# Design review: a minibinder for an ABC transporter ATPase

The starting design is a three-helix, 64-residue minibinder set against an ABC transporter ATPase. All structures and outcomes here are computed predictions, untested by experiment.

Target: MYIPFENLPLESKIWIYQSNRKFTDEEFTEIQIAAEAFIQNWSAHGASLEASYLLKYNRFIIFAVNPEVQPATGCSIDKSVQFIQELEQKYKVDLLDKMNVTFKNGEFVAHKTLIEFKKMAKDKAVTGSTIVFNNLVNSIEEFNESWEVAAEDSWHSRFF

Starting binder: QEYTEEERREIISEKLEGILEKMKKTKDEEEIERLMEAFQKIMRNFPNPDPKTRKLIEEFLALV

Computed backbone of the complex, before any changes:
Amino acid sequence: MYIPFENLPLESKIWIYQSNRKFTDEEFTEIQIAAEAFIQNWSAHGASLEASYLLKYNRFIIFAVNPEVQPATGCSIDKSVQFIQELEQKYKVDLLDKMNVTFKNGEFVAHKTLIEFKKMAKDKAVTGSTIVFNNLVNSIEEFNESWEVAAEDSWHSRFF
Amino acid sequence: QEYTEEERREIISEKLEGILEKMKKTKDEEEIERLMEAFQKIMRNFPNPDPKTRKLIEEFLALV
Repeated sequence: MYIPFENLPLESKIWIYQSNRKFTDEEFTEIQIAAEAFIQNWSAHGASLEASYLLKYNRFIIFAVNPEVQPATGCSIDKSVQFIQELEQKYKVDLLDKMNVTFKNGEFVAHKTLIEFKKMAKDKAVTGSTIVFNNLVNSIEEFNESWEVAAEDSWHSRFF
Repeated sequence: QEYTEEERREIISEKLEGILEKMKKTKDEEEIERLMEAFQKIMRNFPNPDPKTRKLIEEFLALV
């Protein structure tokens, strides 16, 4: 069951997927339609999940679930992964790789492999004050406070 | 067959612990590449880490 993201409680569980390329506006419109249809029909034990999604920067797909209404199961989570894998096949992108870093480079959002980002940190091309996207945040509260954050305030601090 | 989120997390956590332990001990570039591939294969199925699993993921990413 779809709920507007702002109406979910702060303890809601969150999943963040980032693409290895920027989607076009048309692709993101298509993804919005598909994501909302998936969320409307997403269930566990035959009961609808109270859930939402966000699309950000033409790169991020974010799901959230209120665990107090109906917690997700392992099989519910597997269905969400399958949905993301279908998007990967359709748009020929990677949405499930965690060995990369997305960060702000001036006004642009840049995407590098983890190895490339580590080298940029060594070369001082990025710093602890560089704004990164911490995709390991796991609640709406943490997403609001710490998703888009200085590298020194996330796990990326280990590169500096 | 239906299984719980906790069972899913436990399976993933055990695999990640093994990969992380090997990553800490090896200097062999071919083994490092295999461990990175194994890590990525696990992560493709793991969208929402619990605090313990998140810590393992963060430790692995810092070693790469």

The binder's first helix lies beside target Gly74, Ile77 and Asp78, and its second crosses target Leu96 to Met99. The following loop covers target Trp15 and Tyr17, while the third helix runs along target Leu136, Trp155 and Leu114.

Each step swaps binder residues in the reference, the best design so far. Swaps carry forward only when they yield a new reference.

## The central loop and its flanking helices

The first step changes asparagine 48, which rests on target Trp15, to aspartate. The binder's predicted hold tightens, and this becomes the reference. Asp48 meets target Ile77 and forms a salt bridge with Lys13, a charge pairing that probably explains the gain.

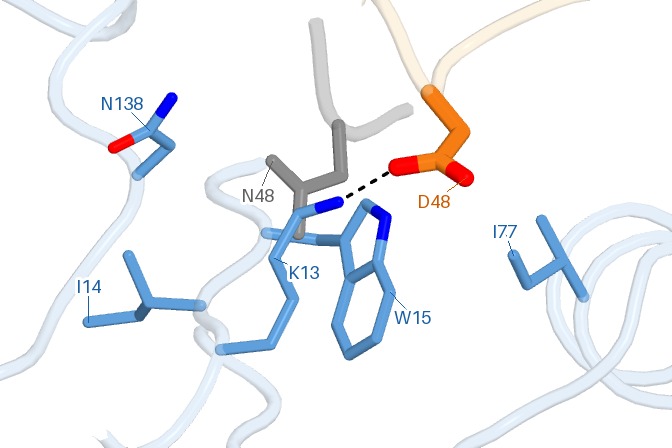
Asparagine 48 to aspartate near target Lys13, Trp15 and Ile77, with the old side chain gray, the new orange and target residues blue. Only one of the repeated predictions is pictured each time, with dashes for its possible hydrogen bonds; the text counts only contacts that most of the models share.

Valine 64, lying against target Leu114 and Ile115, is swapped to tyrosine. The design ends up a much weaker predicted binder. Tyr64 keeps only Ile115 of that pair, suggesting the ring cannot settle where the compact valine does.

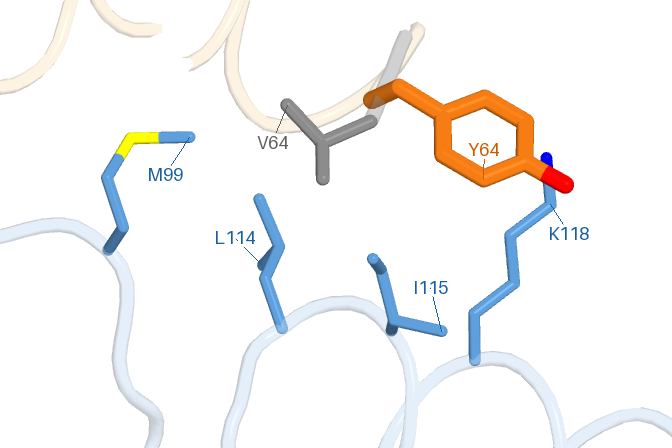
Valine 64 to tyrosine beside target Leu114 and Ile115.

Next come glutamine 40 to asparagine, threonine 53 to asparagine and leucine 61 to tyrosine. Gln40 touches target Met99, Thr53 has no steady partner, and Leu61 contacts target Met99, Leu114 and Trp155. With these in place, the target is predicted to be better engaged, and all three join the reference. Tyr61 keeps leucine's partners, adds target Leu136 and hydrogen-bonds to the Lys98 backbone, while its own backbone bonds to target Arg158. A ring with a polar tip plausibly suits this site, though no swap is tested alone.

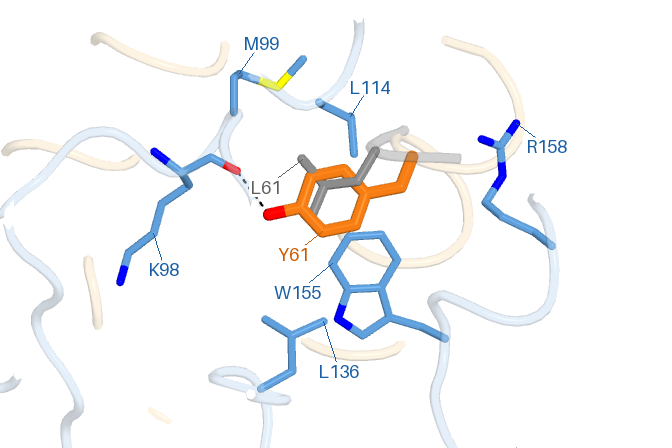
Leucine 61 to tyrosine among target Lys98, Met99, Leu114, Leu136 and Trp155.

Arginine 44 to aspartate, arginine 54 to leucine and alanine 62 to tryptophan come together. The arginines pair with target Glu88 and Glu142 respectively, and Ala62 meets target Arg158. In this variant, the modelled interaction is greatly weakened. Both salt bridges vanish and Asp44 brings negative charge to an acidic patch, which are likely but unseparated causes.

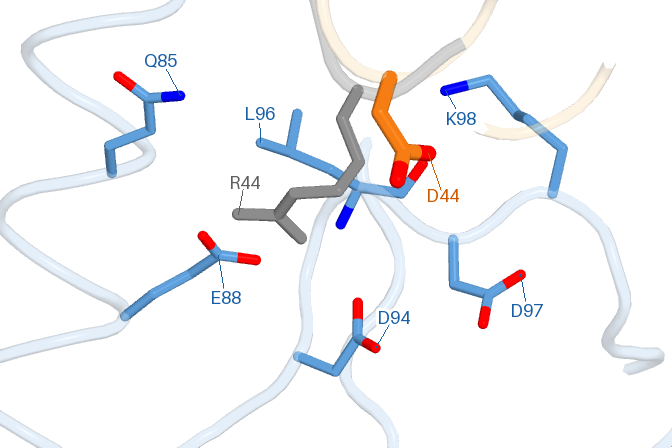
Arginine 44 to aspartate near target Glu88, Asp94 and Leu96.

## The rim around target Ile77 and Asn138

Consider glutamate 5 to leucine, replacing a residue that touches target Ile77 and pairs with Lys13. The swap improves predicted binding and enters the reference. Leu5 only grazes target Ala72, Gly74 and Ile77, so the benefit may be indirect: binder Arg8 and Phe46 gain contacts with target Gly74, and binder Arg44 pairs with target Asp94.

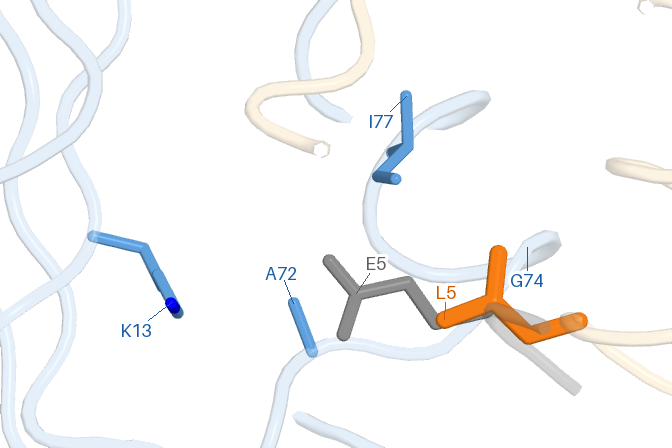
Glutamate 5 to leucine near target Lys13, Ala72, Gly74 and Ile77.

Aspartate 50, which brushes target Asn138, becomes tyrosine. The computed hold loosens. Tyr50 makes the same glancing contact, so the contacts leave this unexplained.

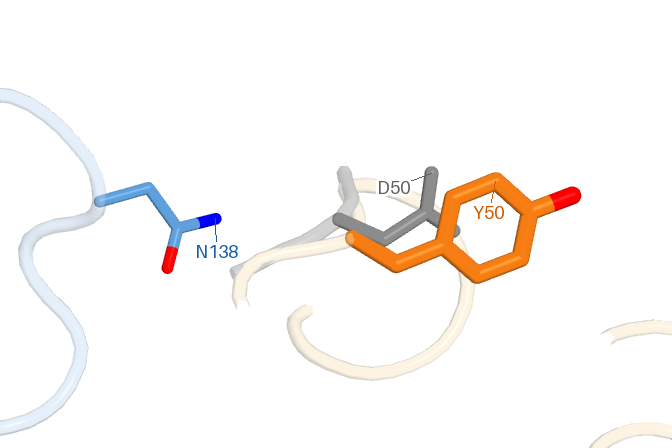
Aspartate 50 to tyrosine beside target Asn138.

## The surface around target Lys98

This step combines aspartate 48 to serine, phenylalanine 60 to methionine and tyrosine 61 to isoleucine. Asp48 now only skims target Trp15 and Ile77, Phe60 rests on target Met99, and Tyr61 spans target Lys98, Leu114, Leu136 and Trp155. The binder comes out far weaker in prediction. It sits differently, with Ser48 brushing target Asp78 and neither Met60 nor Ile61 steadily engaged. Losing both rings may unseat the third helix.

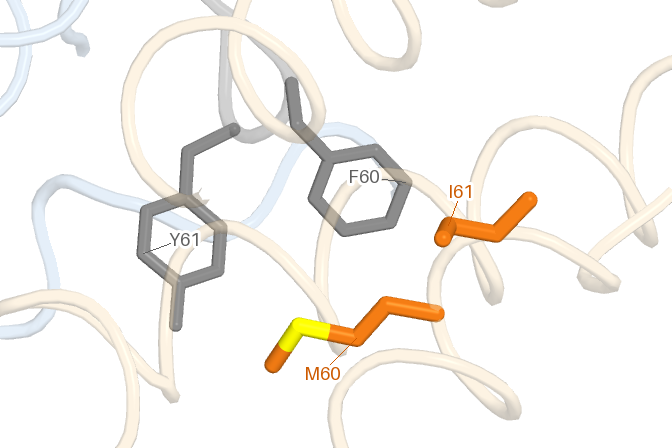
Tyrosine 61 to isoleucine and phenylalanine 60 to methionine, with the old binder overlaid on the new pose.

Methionine 43 to isoleucine, aspartate 48 to alanine and isoleucine 57 to leucine follow. Met43 touches target Lys98, Asp48 skims target Trp15 and Ile77, and Ile57 meets target Leu136. With these in place, modelled engagement is much worse than the reference's. The new residues keep similar partners, but binder Arg8 and Phe46 lose contacts at target Gly74. No single swap can be blamed.

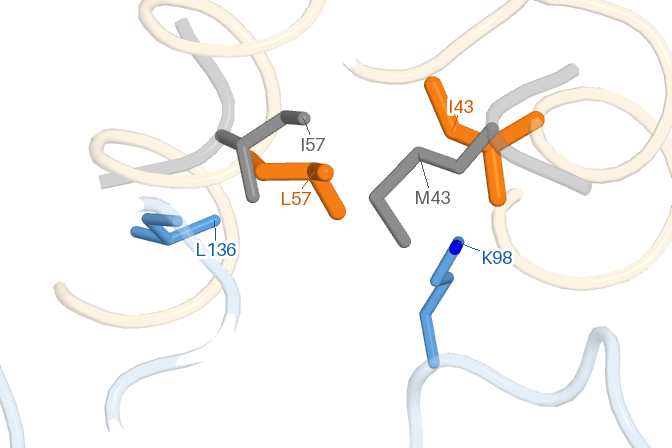
Isoleucine 57 to leucine and methionine 43 to isoleucine beside target Lys98 and Leu136.

## The acidic sites at target Asp78 and Glu142

Arginine 8, which pairs with target Asp78 and hydrogen-bonds to the Gly74 backbone, changes to tyrosine. In this variant, the predicted interaction is sharply weakened. Tyr8 lies against target Gly74 and Ile77, but packing apparently cannot replace the charge pair.

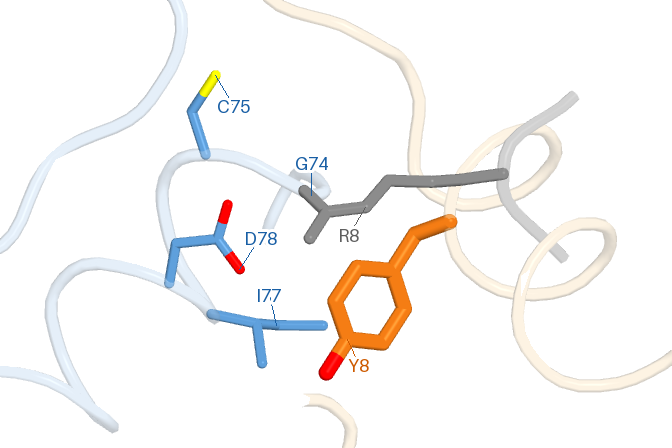
Arginine 8 to tyrosine near target Gly74, Ile77 and Asp78.

Consider phenylalanine 46 to glutamine, arginine 54 to phenylalanine and glutamate 58 to tyrosine. Phe46 covers target Gly74 and Ile77; the others touch target Leu136, with Arg54 also bridging to Glu142. Together they worsen predicted binding greatly. Both new rings meet target Leu136, but Gln46 disengages and the salt bridge disappears, losses that probably outweigh the added packing.

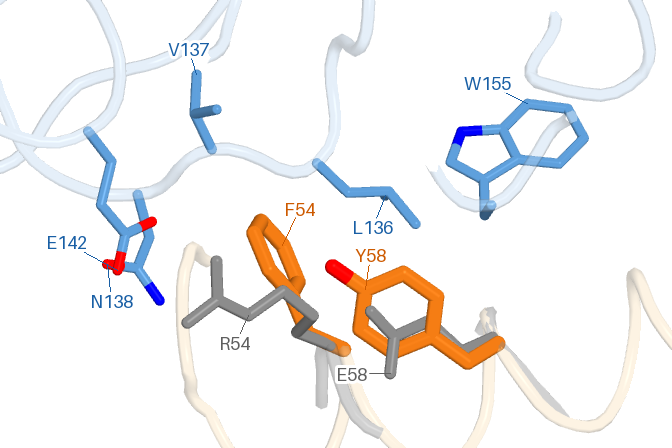
Arginine 54 to phenylalanine and glutamate 58 to tyrosine near target Leu136, Glu142 and Trp155.

## The central loop and its surroundings

Proline 51, in light contact with target Asn138, is swapped to lysine. The modelled hold loosens. Lys51 finds no steady partner, and binder Pro47 loses packing against target Trp15 and Ile77. Proline's rigidity may help position the preceding loop.

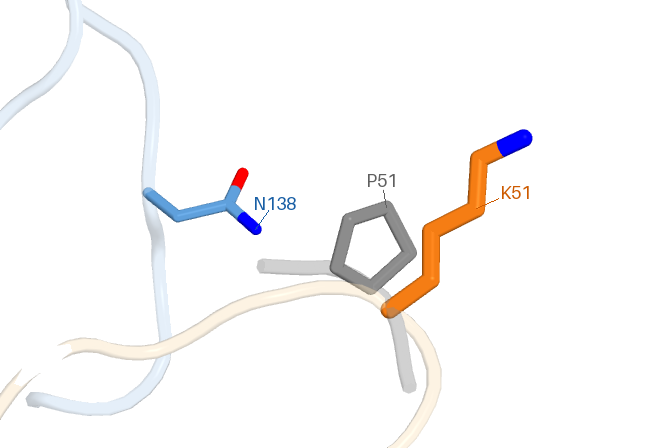
Proline 51 to lysine near target Asn138.

Aspartate 48, at the fringe of target Trp15 and Ile77, becomes phenylalanine. The result is a much weaker predicted binder. Phe48 packs against both, but binder Phe46 loses its contacts and binder Pro47 its backbone hydrogen bond to target Trp15. The extra bulk seems to displace the loop.

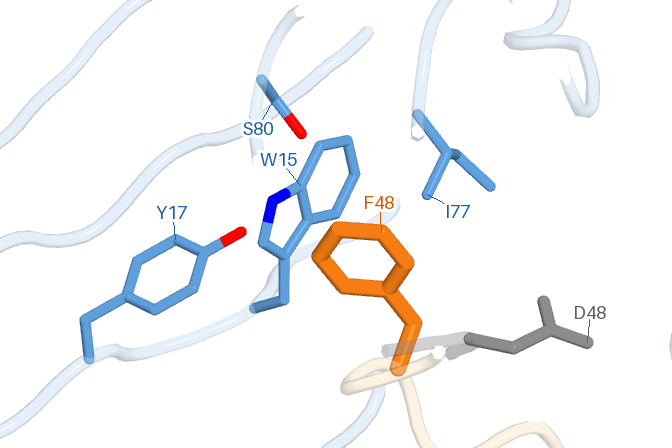
Aspartate 48 to phenylalanine near target Trp15, Tyr17 and Ile77.

Glutamate 2, which just reaches target Cys75, changes to glutamine. The target is predicted to be engaged about as well as by the reference, which stays. Gln2 has no lasting contact, consistent with a peripheral position.

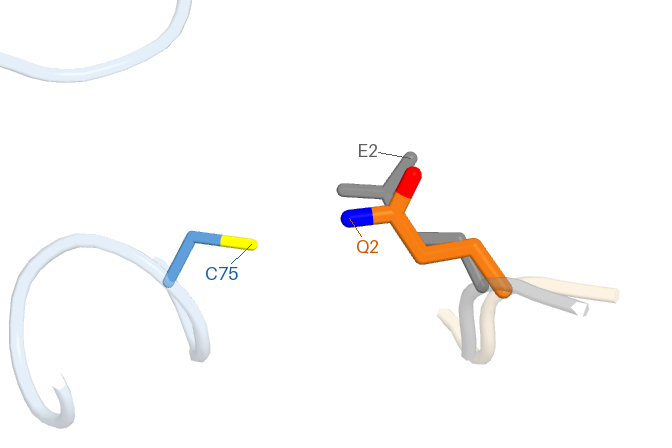
Glutamate 2 to glutamine near target Cys75.

Isoleucine 57, resting on target Leu136, becomes alanine. In this variant, the computed interaction is roughly preserved, and the reference stands. Ala57 still reaches Leu136, so the larger side chain appears dispensable.

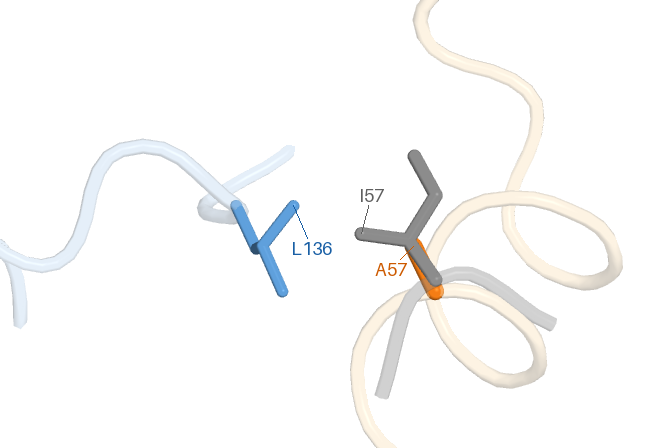
Isoleucine 57 to alanine beside target Leu136.

Consider proline 49 to leucine, where proline sits against target Lys13, Trp15 and Asn138. Predicted binding worsens greatly. The binder adopts another pose, with no steady contact from Leu49. The proline ring probably supplies both fit and loop shape.

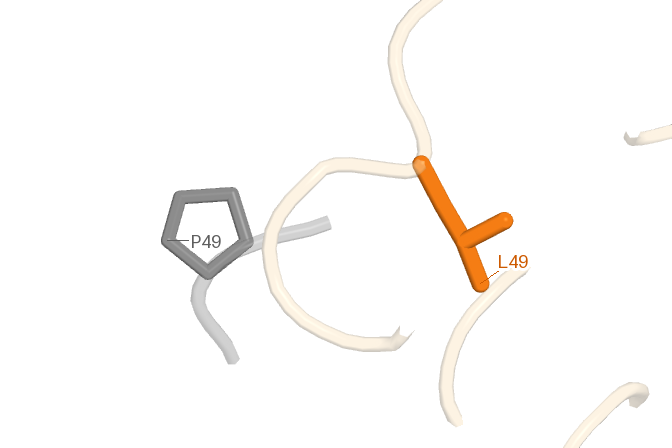
Proline 49 to leucine, with the old binder overlaid on the new pose.

Leucine 5, grazing target Ala72, Gly74 and Ile77, is swapped to alanine. The predicted hold loosens. Ala5 grazes much the same surface, but binder Arg8 and Phe46 lose their contacts with target Gly74, again suggesting that leucine helps seat other residues.

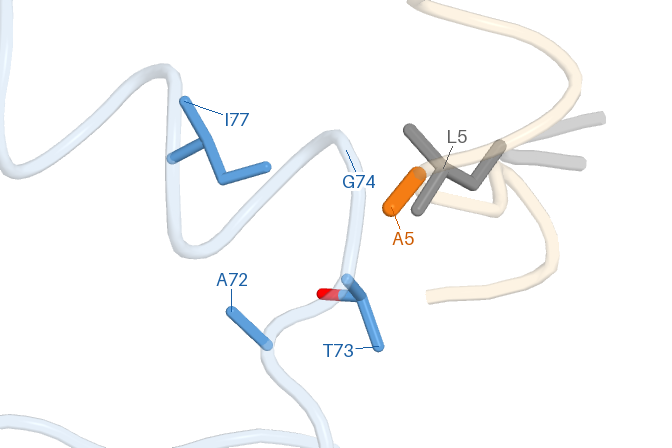
Leucine 5 to alanine near target Ala72, Thr73, Gly74 and Ile77.

## From target Trp15 to Arg158

Arginine 8 to glycine, proline 47 to alanine and leucine 63 to tyrosine share a step. Arg8 pairs with target Asp78, Pro47 nestles among target Trp15, Tyr17, Ile77 and Val81, and Leu63 brushes target Arg158. With these in place, predicted engagement is far worse. Gly8 and Tyr63 lack steady partners, and Ala47 misses Ile77 and Val81. Lost charge pairing and reduced packing may both contribute.

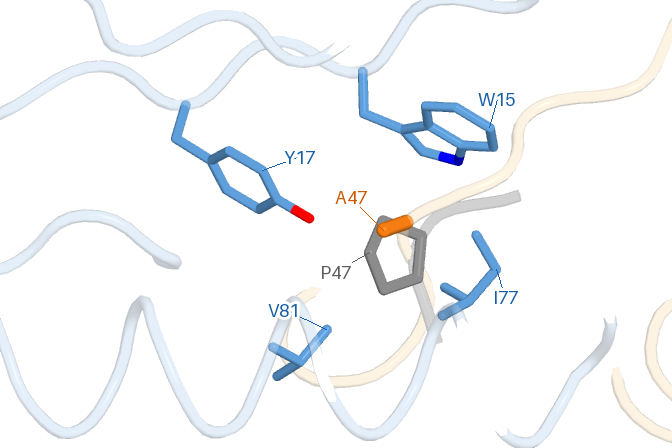
Proline 47 to alanine among target Trp15, Tyr17, Ile77 and Val81.

Next are methionine 43 to leucine, proline 49 to glutamine and lysine 55 to arginine. Met43 touches target Lys98, Pro49 meets target Lys13, Trp15 and Asn138, and Lys55 has no steady partner. In this variant, the modelled interaction is weakened. Leu43 keeps Lys98, Arg55 stays free, and Gln49 hydrogen-bonds with target Lys13, Asn135 and Asn138. Binder Phe46 and Pro47 lose contacts, however, so the new bonds may come at the cost of loop shape.

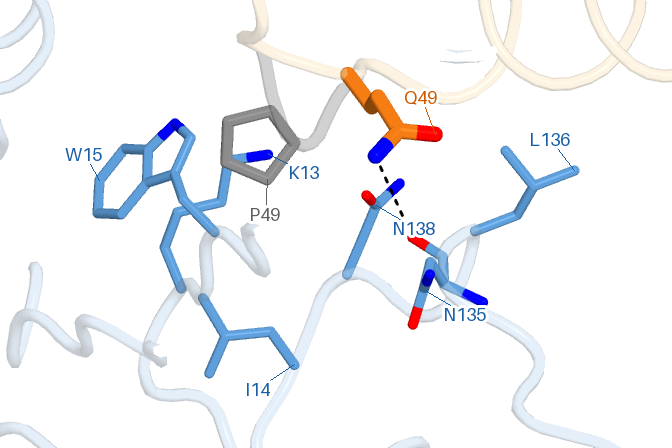
Proline 49 to glutamine near target Lys13, Trp15, Asn135 and Asn138.

Consider alanine 62 to leucine, where the backbone hydrogen-bonds to target Arg158. The swap leaves predicted binding about the same and is not kept. Leu62 retains that bond, which presumably depends little on the side chain.

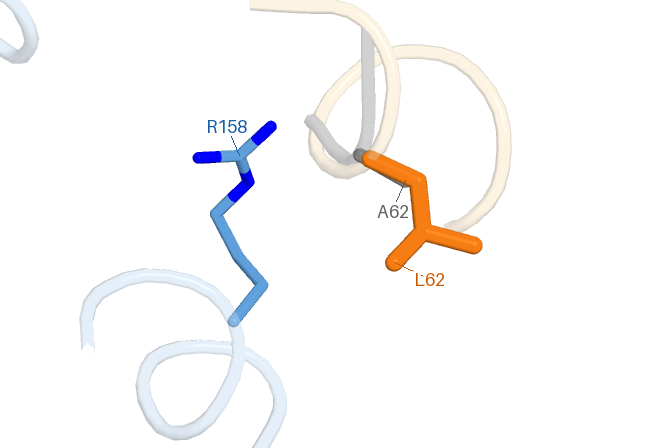
Alanine 62 to leucine beside target Arg158.

## The whole interface

The best design carries glutamate 5 to leucine, glutamine 40 to asparagine, asparagine 48 to aspartate, threonine 53 to asparagine and leucine 61 to tyrosine. Its predicted binding is far better than the starting design's, and its interface is modelled with confidence.

Final binder: QEYTLEERREIISEKLEGILEKMKKTKDEEEIERLMEAFNKIMRNFPDPDPKNRKLIEEFYALV

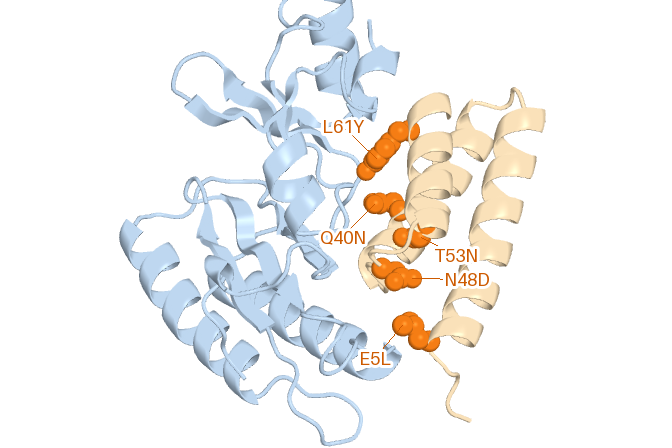
The final complex, with the target pale blue, the binder pale orange and side chains changed from the start as orange spheres.

The predictions favor binder arginines facing the target's acids: Arg8 at Asp78, Arg44 at Glu88 and Asp94, and Arg54 at Glu142. They also favor aromatic packing, with binder Phe46 on target Gly74 and Ile77, Phe60 on target Met99, and Tyr61 among target Leu114, Leu136 and Trp155. Of these positions, only Arg8 is probed alone.

Around target Trp15, they favor a loop shaped by binder prolines 47, 49 and 51, with a small, acidic residue at 48. Elsewhere on the binder, leucine is preferred at 5 and compact valine at 64, while positions 2, 57 and 62 tolerate the single swaps tried. They argue against removing the arginines or prolines, and against aromatic rings at binder positions 8, 48, 50 and 64.